The target is the sulfur carrier subunit of molybdopterin synthase from Ferrovum, or possibly one domain of it. The site is a largely hydrophobic patch of beta strands, bordered by loops, short helical stretches and the end of the chain.

Target sequence: MDMKILYFGRFQDIFGRTERIPSRYPNQTVGELLDELRARSPATREALSRPFRVALNQTILVEETVVLRDEDEVALIPPVTGG

The binder is a nanobody, with three variable loops (CDRs) on a supporting framework.

Starting sequence: EVQLLESGGGLVQPGGSLRLSCAASGRTFSIDAMGWFRQAPGKGREFVATISWDDGITYYGDSVKGRFTISRDNSKNTAYLQMNSLRAEDTAVYYCAADDGEGFVLLDEEDADYWGQGTQVTVSS

Computed backbone of the complex, before any changes:
Amino acid sequence: MDMKILYFGRFQDIFGRTERIPSRYPNQTVGELLDELRARSPATREALSRPFRVALNQTILVEETVVLRDEDEVALIPPVTGG
Amino acid sequence: EVQLLESGGGLVQPGGSLRLSCAASGRTFSIDAMGWFRQAPGKGREFVATISWDDGITYYGDSVKGRFTISRDNSKNTAYLQMNSLRAEDTAVYYCAADDGEGFVLLDEEDADYWGQGTQVTVSS
């Protein structure tokens, strides 16, 4: 059982463009996944401390309590700076 | 400058469909993303859908995922919003928006550089 993470913008320098992650335990939430990413290094913790949006299967999430499922696609989208 | 013109709004029964169009004119080569927002009476603007202009990558708000589809035709500088299975809560003024910054999608109203004037969608029996 694998999930796929897509990284955009400034996240690509730290995480790459995509990553496949095996499920670690049943009923893992998006928030728990983000906390695991933060725990990898000081660089990942700093990157994920600034604002960003999360999409699950192309839907922009309003809360991190959503439970991840097999074959889910998560996207980390930093805010636009410009205009 | 970029100008955006929405069309396709109207009155529709619950369960019905509408297709909105947003035609861009002017300096359209600078557009990086387009999107749709909506505003019901007495509420703020709500994100509906966005599409990256070059890659066609799409994202949707939770309330419309599975019912609405955003698309684009780059040869006509036009974005479309196909709205299916419409509900009373979809009643709102729908605004097309565009970004000419460095972002690839348009998720927040404060990031939009250009706005259309809006088109009314009313879902009522």
């Amino acid at each position: 059982m694998d999930m796929k993470i897509l990284y955009f913008g400034r996240f690509q320098d730290i995480f790459g463009r995509t990553e496949r992650i095996p499920s670690r335990y049943p009923n893992q939430t998006v928030g728990e996944l983000l906390d695991e990413l933060r725990a990898r290094s000081p660089a990942t913790r700093e990157a994920l401390s600034r604002p960003f949006r999360v999409a699950l299967n192309q839907t922009i999430l309003v809360e991190e309590t959503v439970v991840l499922r097999d074959e889910d696609e998560v996207a980390l989208i930093p805010p636009v700076t410009g205009g | 400058e970029v100008q955006l013109l929405e069309s396709g709004g109207g009155l529709v029964q619950p369960g019905g469909s509408l297709r909105l169009s947003c035609a861009a004119s002017g300096r359209t080569f600078s557009i990086d993303a387009m999107g749709w927002f909506r505003q019901a009476p007495g509420k703020g603007r709500e994100f509906v859908a966005t599409i990256s202009w070059d890659d066609g990558i799409t994202y949707y708000g939770d309330s419309v995922k599975g019912r609405f589809t955003i698309s684009r035709d780059n040869s006509k500088n036009t974005a479309y919003l196909q709205m299916n299975s419409l509900r009373a809560e979809d009643t709102a003024v729908y605004y097309c928006a565009a970004d000419d910054g460095e972002g690839f999608v348009l998720l927040d109203e404060e990031d939009a550089d250009y706005w259309g004037q809006g088109t009314q969608v009313t879902v009522s029996s």

Numbering runs sequentially along each chain rather than following an antibody scheme. All the structures and binding effects described here come from computation, and none has been measured. Each trial makes one or two swaps in the working design, the best binder so far, and is judged against it.

## Trial 1: Position 59

Problem: What happens when Tyr59 to Phe removes a hydroxyl from the binder's CDR2?

Solution: The predicted effect is positive, and the swap is kept. Tyr59 rests against target Ala55, Gln58, Ile60, Ala75 and Ile77. Phe retains those neighbours and adds target Phe8. This mostly greasy surface probably suits a ring with no polar group to bury.

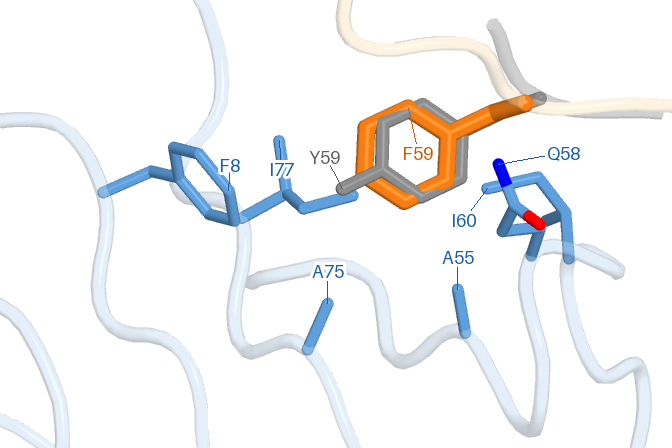
Tyr59 to Phe, with the old side chain gray, the new one orange and target residues, including Phe8, Ala55 and Ile77, blue. Only one of the repeated predictions is pictured each time, with dashes for its possible hydrogen bonds; some don't hold up in repeat predictions, and the text doesn't count them.

## Trial 2: Position 108

Problem: How does the binder respond to Asp108 to Gln in CDR3?

Solution: The swap is predicted to be damaging, so Asp stays. Its salt bridge with target Arg53 gives way to a neutral amide that only grazes target Arg53 and Pro79. Binder Val105 gains contact with target Ile77, apparently too little compensation.

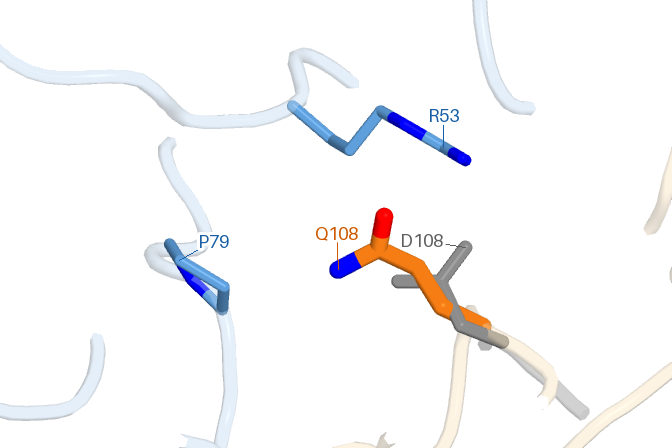
Asp108 to Gln beside target Arg53 and Pro79.

## Trial 3: Positions 59 and 104

Problem: What comes of pairing Phe59 to Asn in CDR2 with Phe104 to Trp in CDR3?

Solution: The predicted effect is strongly negative, and neither is kept. Phe59 covers the hydrophobic patch and Phe104 meets target Phe8, whereas the variant cannot be placed reliably. Polar Asn may suit the patch poorly, or Trp may be too bulky, but the pair does not separate these possibilities.

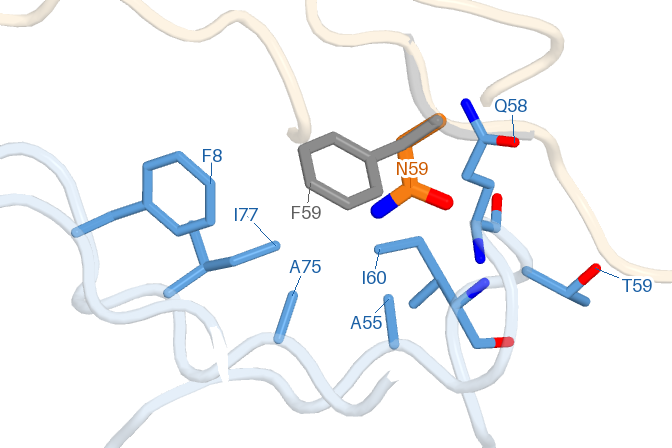
Phe59 to Asn, laid onto the earlier design's pose, near target Phe8, Ile60 and Ile77.

## Trial 4: Position 59

Problem: What does a larger ring, Phe59 to Trp, do in CDR2?

Solution: It is predicted to be severely damaging, and Phe remains. The fit against the target's strands is replaced by an uncertain binding arrangement. A plausible reading is that this space cannot accommodate Trp's double ring.

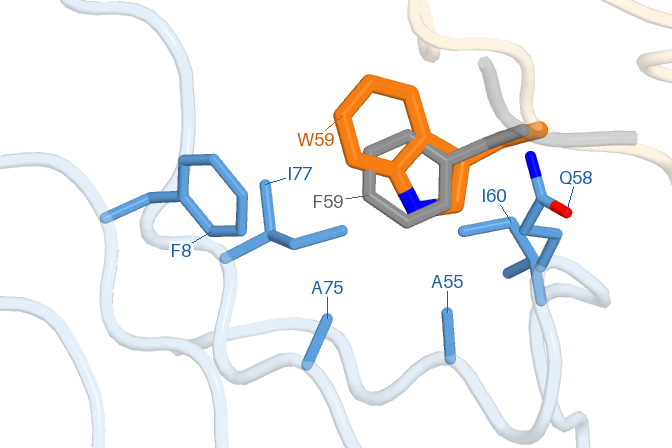
Phe59 to Trp among target Phe8, Ala55, Ala75 and Ile77.

## Trial 5: Positions 105 and 107

Problem: How does CDR3 fare with Val105 to Tyr and Leu107 to Gly?

Solution: Both are discarded, as the predicted effect is very negative. Val105 only skims target Ile77 and Val80, while Leu107 sits against target Arg53, Ile60 and Ile77. The variant has no dependable bound position. Gly removes a hydrophobic side chain and may loosen the loop, although Tyr could also be responsible.

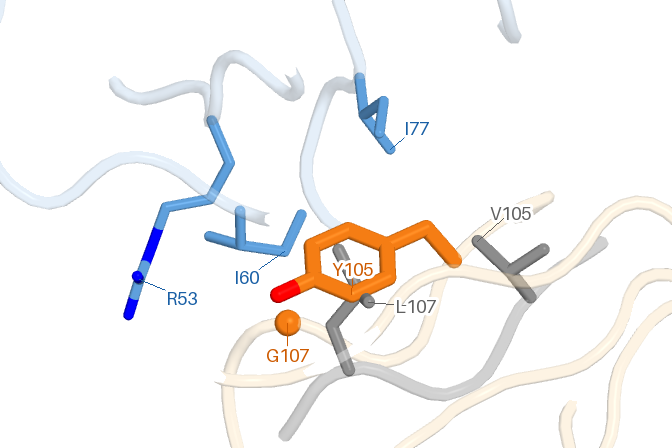
Val105 to Tyr and Leu107 to Gly, with target Arg53, Ile60 and Ile77.

## Trial 6: Positions 59 and 102

Problem: What if Phe59 to Tyr in CDR2 accompanies Glu102 to Asp in CDR3?

Solution: This pair is predicted to be damaging and is dropped. Tyr59 loses contact with target Phe8, while binder position 102 trades a faint touch on target Thr81 for one on target Val80. Given the first trial, the returning hydroxyl is the likelier cause.

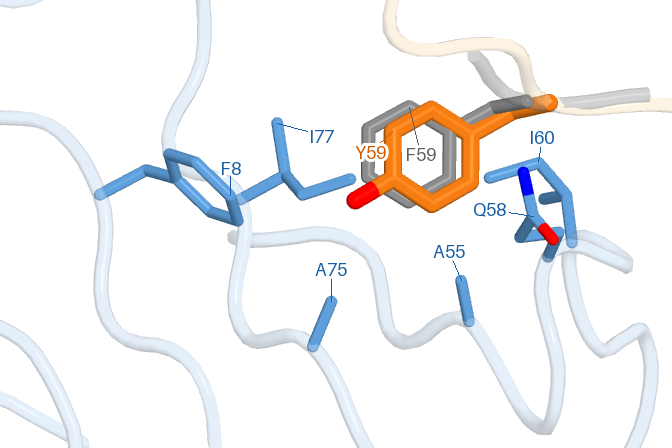
Phe59 to Tyr near target Phe8, Gln58 and Ile60.

## Trial 7: Position 107

Problem: How does an aromatic swap, Leu107 to Phe, play out in CDR3?

Solution: The predicted effect is sharply negative, so Leu is retained. Phe still meets target Ile60 and Ile77 but loses Leu's contact with target Arg53. Both side chains are hydrophobic, which suggests that size or shape matters here.

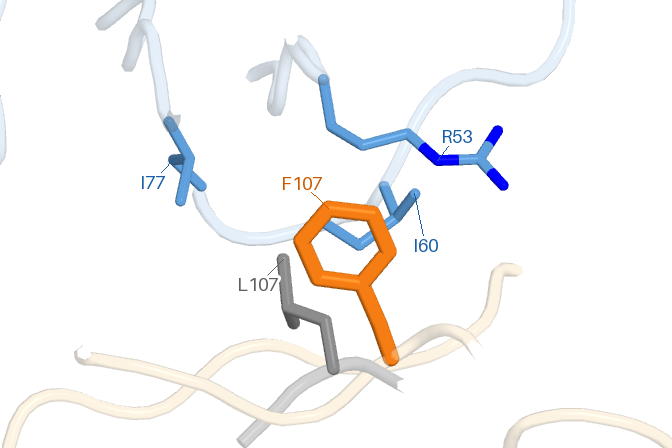
Leu107 to Phe beside target Arg53, Ile60 and Ile77.

## Trial 8: Position 58

Problem: What follows when Thr58 to Lys adds a charge to CDR2?

Solution: Lys is predicted to be advantageous and joins the working design. Binder Thr58 hydrogen bonds to target Gln58, including through the backbone, yet Lys hardly reaches that residue. The contacts do not explain the gain.

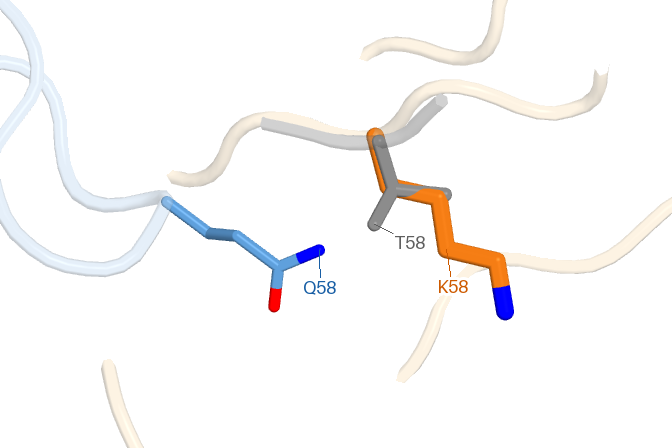
Binder Thr58 to Lys next to target Gln58.

## Trial 9: Positions 99 and 104

Problem: What do Asp99 to Leu and Phe104 to Tyr do together in CDR3?

Solution: Their predicted effect is positive, and both carry forward. Leu99 settles against target Val80, which Asp only brushes. The ring at 104 leaves target Phe8 and Ile77 for target Gly9, Pro78, Pro79 and Val80, and Tyr hydrogen bonds to the backbone of target Arg10.

Its neighbours respond too. Binder Gly103 forms a backbone hydrogen bond with target Gly9, and binder Val105 lies against target Phe8 and Ile77. The loop appears to reseat itself, though neither swap can take sole credit.

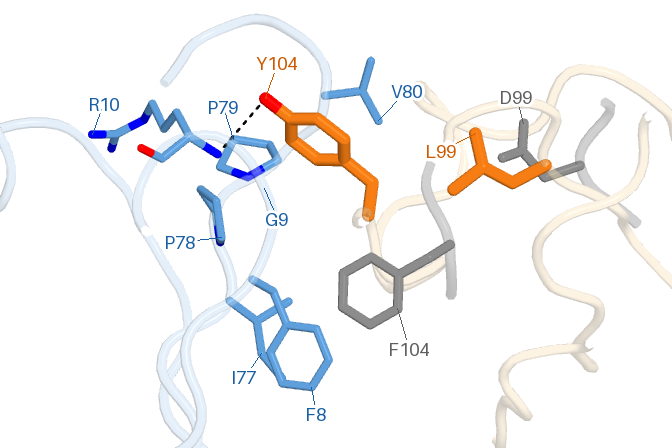
Phe104 to Tyr and Asp99 to Leu, with target Phe8, Gly9, Arg10 and Val80.

## Trial 10: Position 111

Problem: What is the effect of Asp111 to Ser in CDR3?

Solution: It is predicted to be negative, leaving Asp in place. Asp111 contacts target Pro79 and Val80 and hydrogen bonds to the latter's backbone. Ser keeps only the packing against target Val80, perhaps because it is too short to make the same bond.

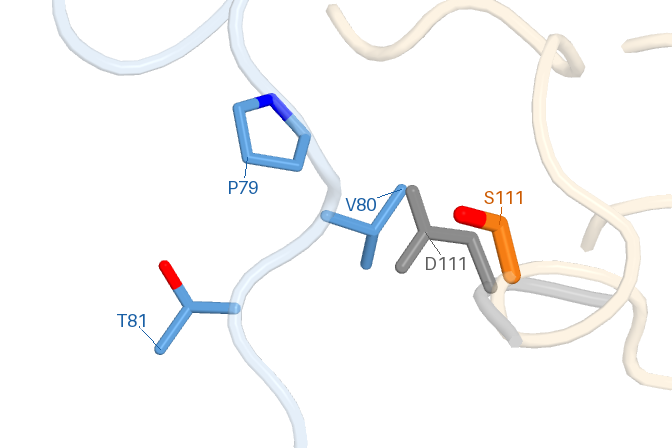
Asp111 to Ser alongside target Pro79, Val80 and Thr81.

## Trial 11: Position 59

Problem: How does a smaller side chain, Phe59 to Val, fare in CDR2?

Solution: Val is predicted to be tolerated, but with no clear gain the working design keeps Phe. Of the ring's broad footprint, only target Ile60 and Ile77 remain in contact. Being nonpolar without being oversized may matter more here than being aromatic.

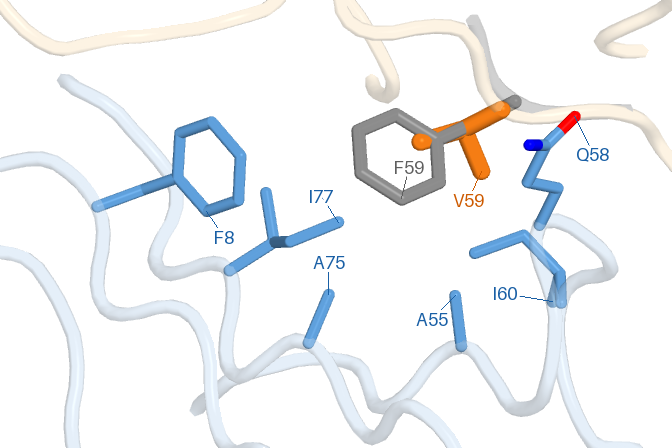
Phe59 to Val among target Phe8, Ala55, Ile60 and Ile77.

## Trial 12: Position 57

Problem: What happens when Ile57 to Val trims a carbon from CDR2?

Solution: The predicted effect is about neutral, and Ile stays. Ile57 leans on target Phe8, whereas Val scarcely reaches it, so that contact seems to contribute little.

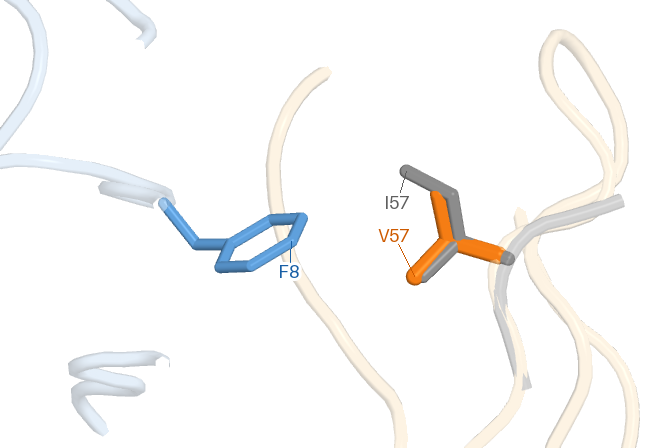
Ile57 to Val beside target Phe8.

## Trial 13: Position 58

Problem: How does Lys58 to Arg in CDR2 compare?

Solution: Essentially no change is predicted, so Lys remains. Both side chains are long and positively charged, and both make only glancing contact with target Gln58, consistent with their being interchangeable here.

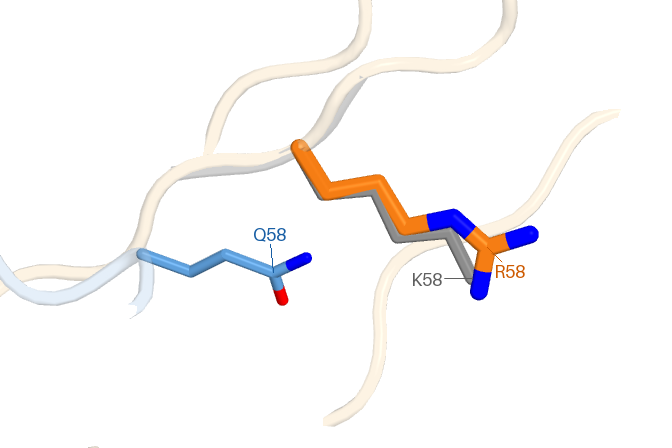
Binder Lys58 to Arg near target Gln58.

## Trial 14: Positions 107 and 108

Problem: What results from combining Leu107 to Val with Asp108 to Tyr in CDR3?

Solution: The combination is predicted to be advantageous and becomes the working design. Val107 preserves Leu's contacts with target Arg53, Ile60 and Ile77. Tyr108 gives up the salt bridge but lies against target Arg53, Ile77, Pro78 and Pro79, hydrogen bonding to the backbones of the first two.

Unlike Gln earlier, Tyr replaces the charge pair with other substantial interactions. That may explain the gain, although Val's share is not isolated.

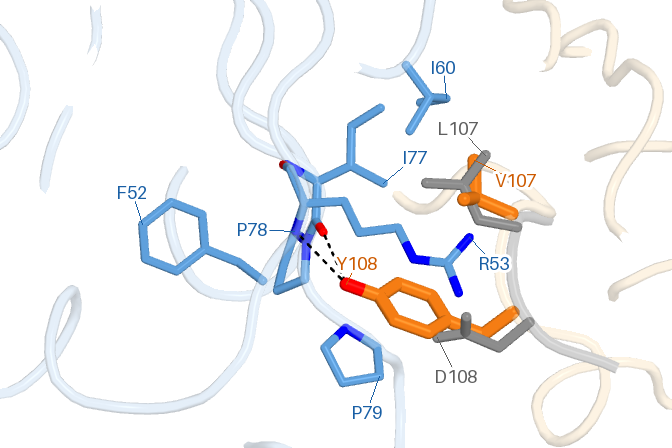
Asp108 to Tyr and Leu107 to Val, with target Arg53, Ile60, Ile77 and Pro79.

## Trial 15: Position 99

Problem: How does CDR3 respond to Leu99 to Trp?

Solution: The predicted effect is negative, and Leu is kept. In the current working design Leu99 only brushes target Val80. Trp makes fuller contact there, but the backbone hydrogen bond between binder Gly103 and target Gly9 disappears. The added bulk may shift the loop.

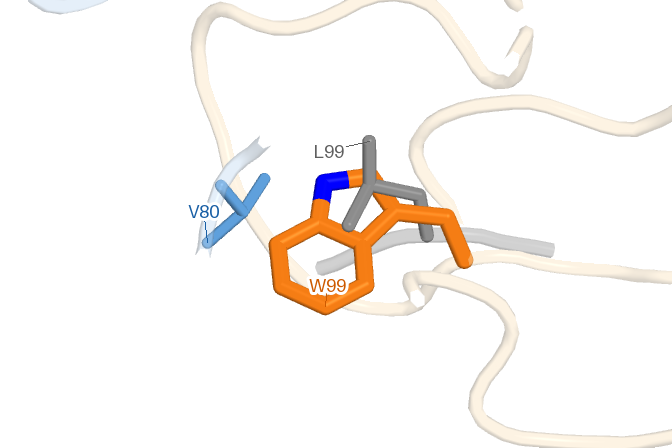
Leu99 to Trp next to target Val80.

## Trial 16: Positions 108 and 111

Problem: What about Tyr108 to Gly together with Asp111 to Pro in CDR3?

Solution: This is predicted to be highly damaging, and neither is adopted. Gly108 has no lasting contact with the target, and Pro111 just grazes target Val80. Both positions lose packing and their hydrogen bonds to the target's backbone, so either or both could account for the drop.

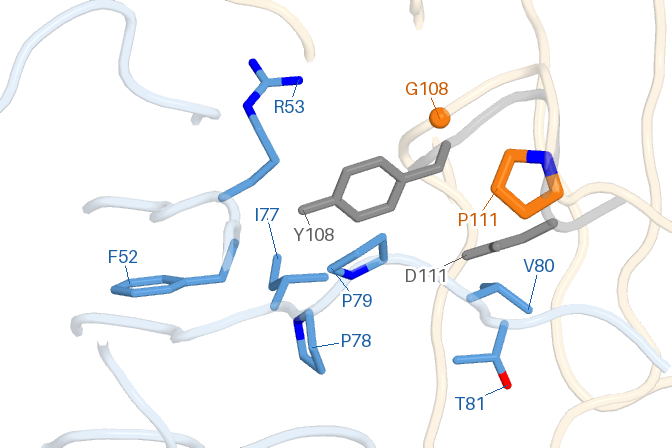
Tyr108 to Gly and Asp111 to Pro, with target Arg53, Ile77, Pro79 and Val80.

## What the target wants

The best design overall carries Thr58 to Lys, Tyr59 to Phe, Asp99 to Leu, Phe104 to Tyr, Leu107 to Val and Asp108 to Tyr. Against the start, their predicted effect is strongly positive, and the interface is modelled with confidence.

Final sequence: EVQLLESGGGLVQPGGSLRLSCAASGRTFSIDAMGWFRQAPGKGREFVATISWDDGIKFYGDSVKGRFTISRDNSKNTAYLQMNSLRAEDTAVYYCAALDGEGYVLVYEEDADYWGQGTQVTVSS

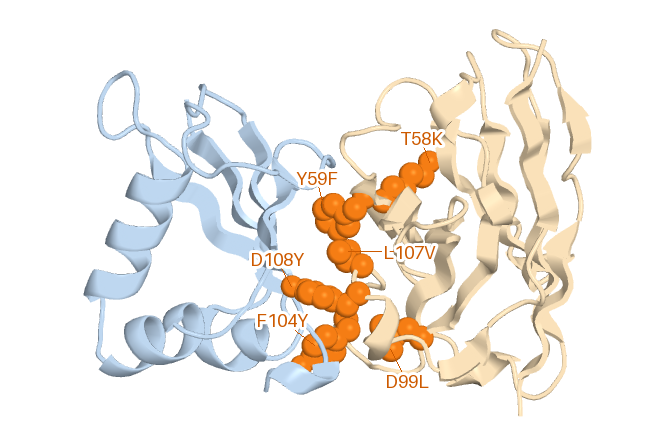
The final complex, with the target pale blue, the binder pale orange and side chains that differ from the start as orange spheres.

The predictions favor moderately sized nonpolar side chains over the target's strands. At binder position 59, that means Phe, with Val about as good. At binder position 107 it means Leu or Val, with Val105 nearby covering target Phe8 and Ile77. The binder's framework adds support that no swap tests: Phe47 meets target Ile60, Lys65 meets target Thr59, and Tyr60 pairs its backbone with those of target Gln58 and Ile60.

Around this core, the predictions favor CDR3 residues that hydrogen bond to the target's backbone. Binder Gly103 does so through its own backbone, while Tyr104, Tyr108 and Asp111 also pack along the target's Pro78 to Val80 stretch. The evidence for each tyrosine comes with a partner swap, to Leu99 and Val107 respectively. Lys or Arg is also favored at binder position 58, for reasons the contacts leave open.

In the binder, the predictions argue against Trp at 59 or 99, Phe at 107, a hydroxyl on the ring at 59, and swaps that surrender a polar interaction without replacing it, such as Gln108 or Ser111. Asn59, Trp104, Tyr105, Gly107, Gly108 and Pro111 also deserve caution, though each appears only as half of a pair predicted to be damaging.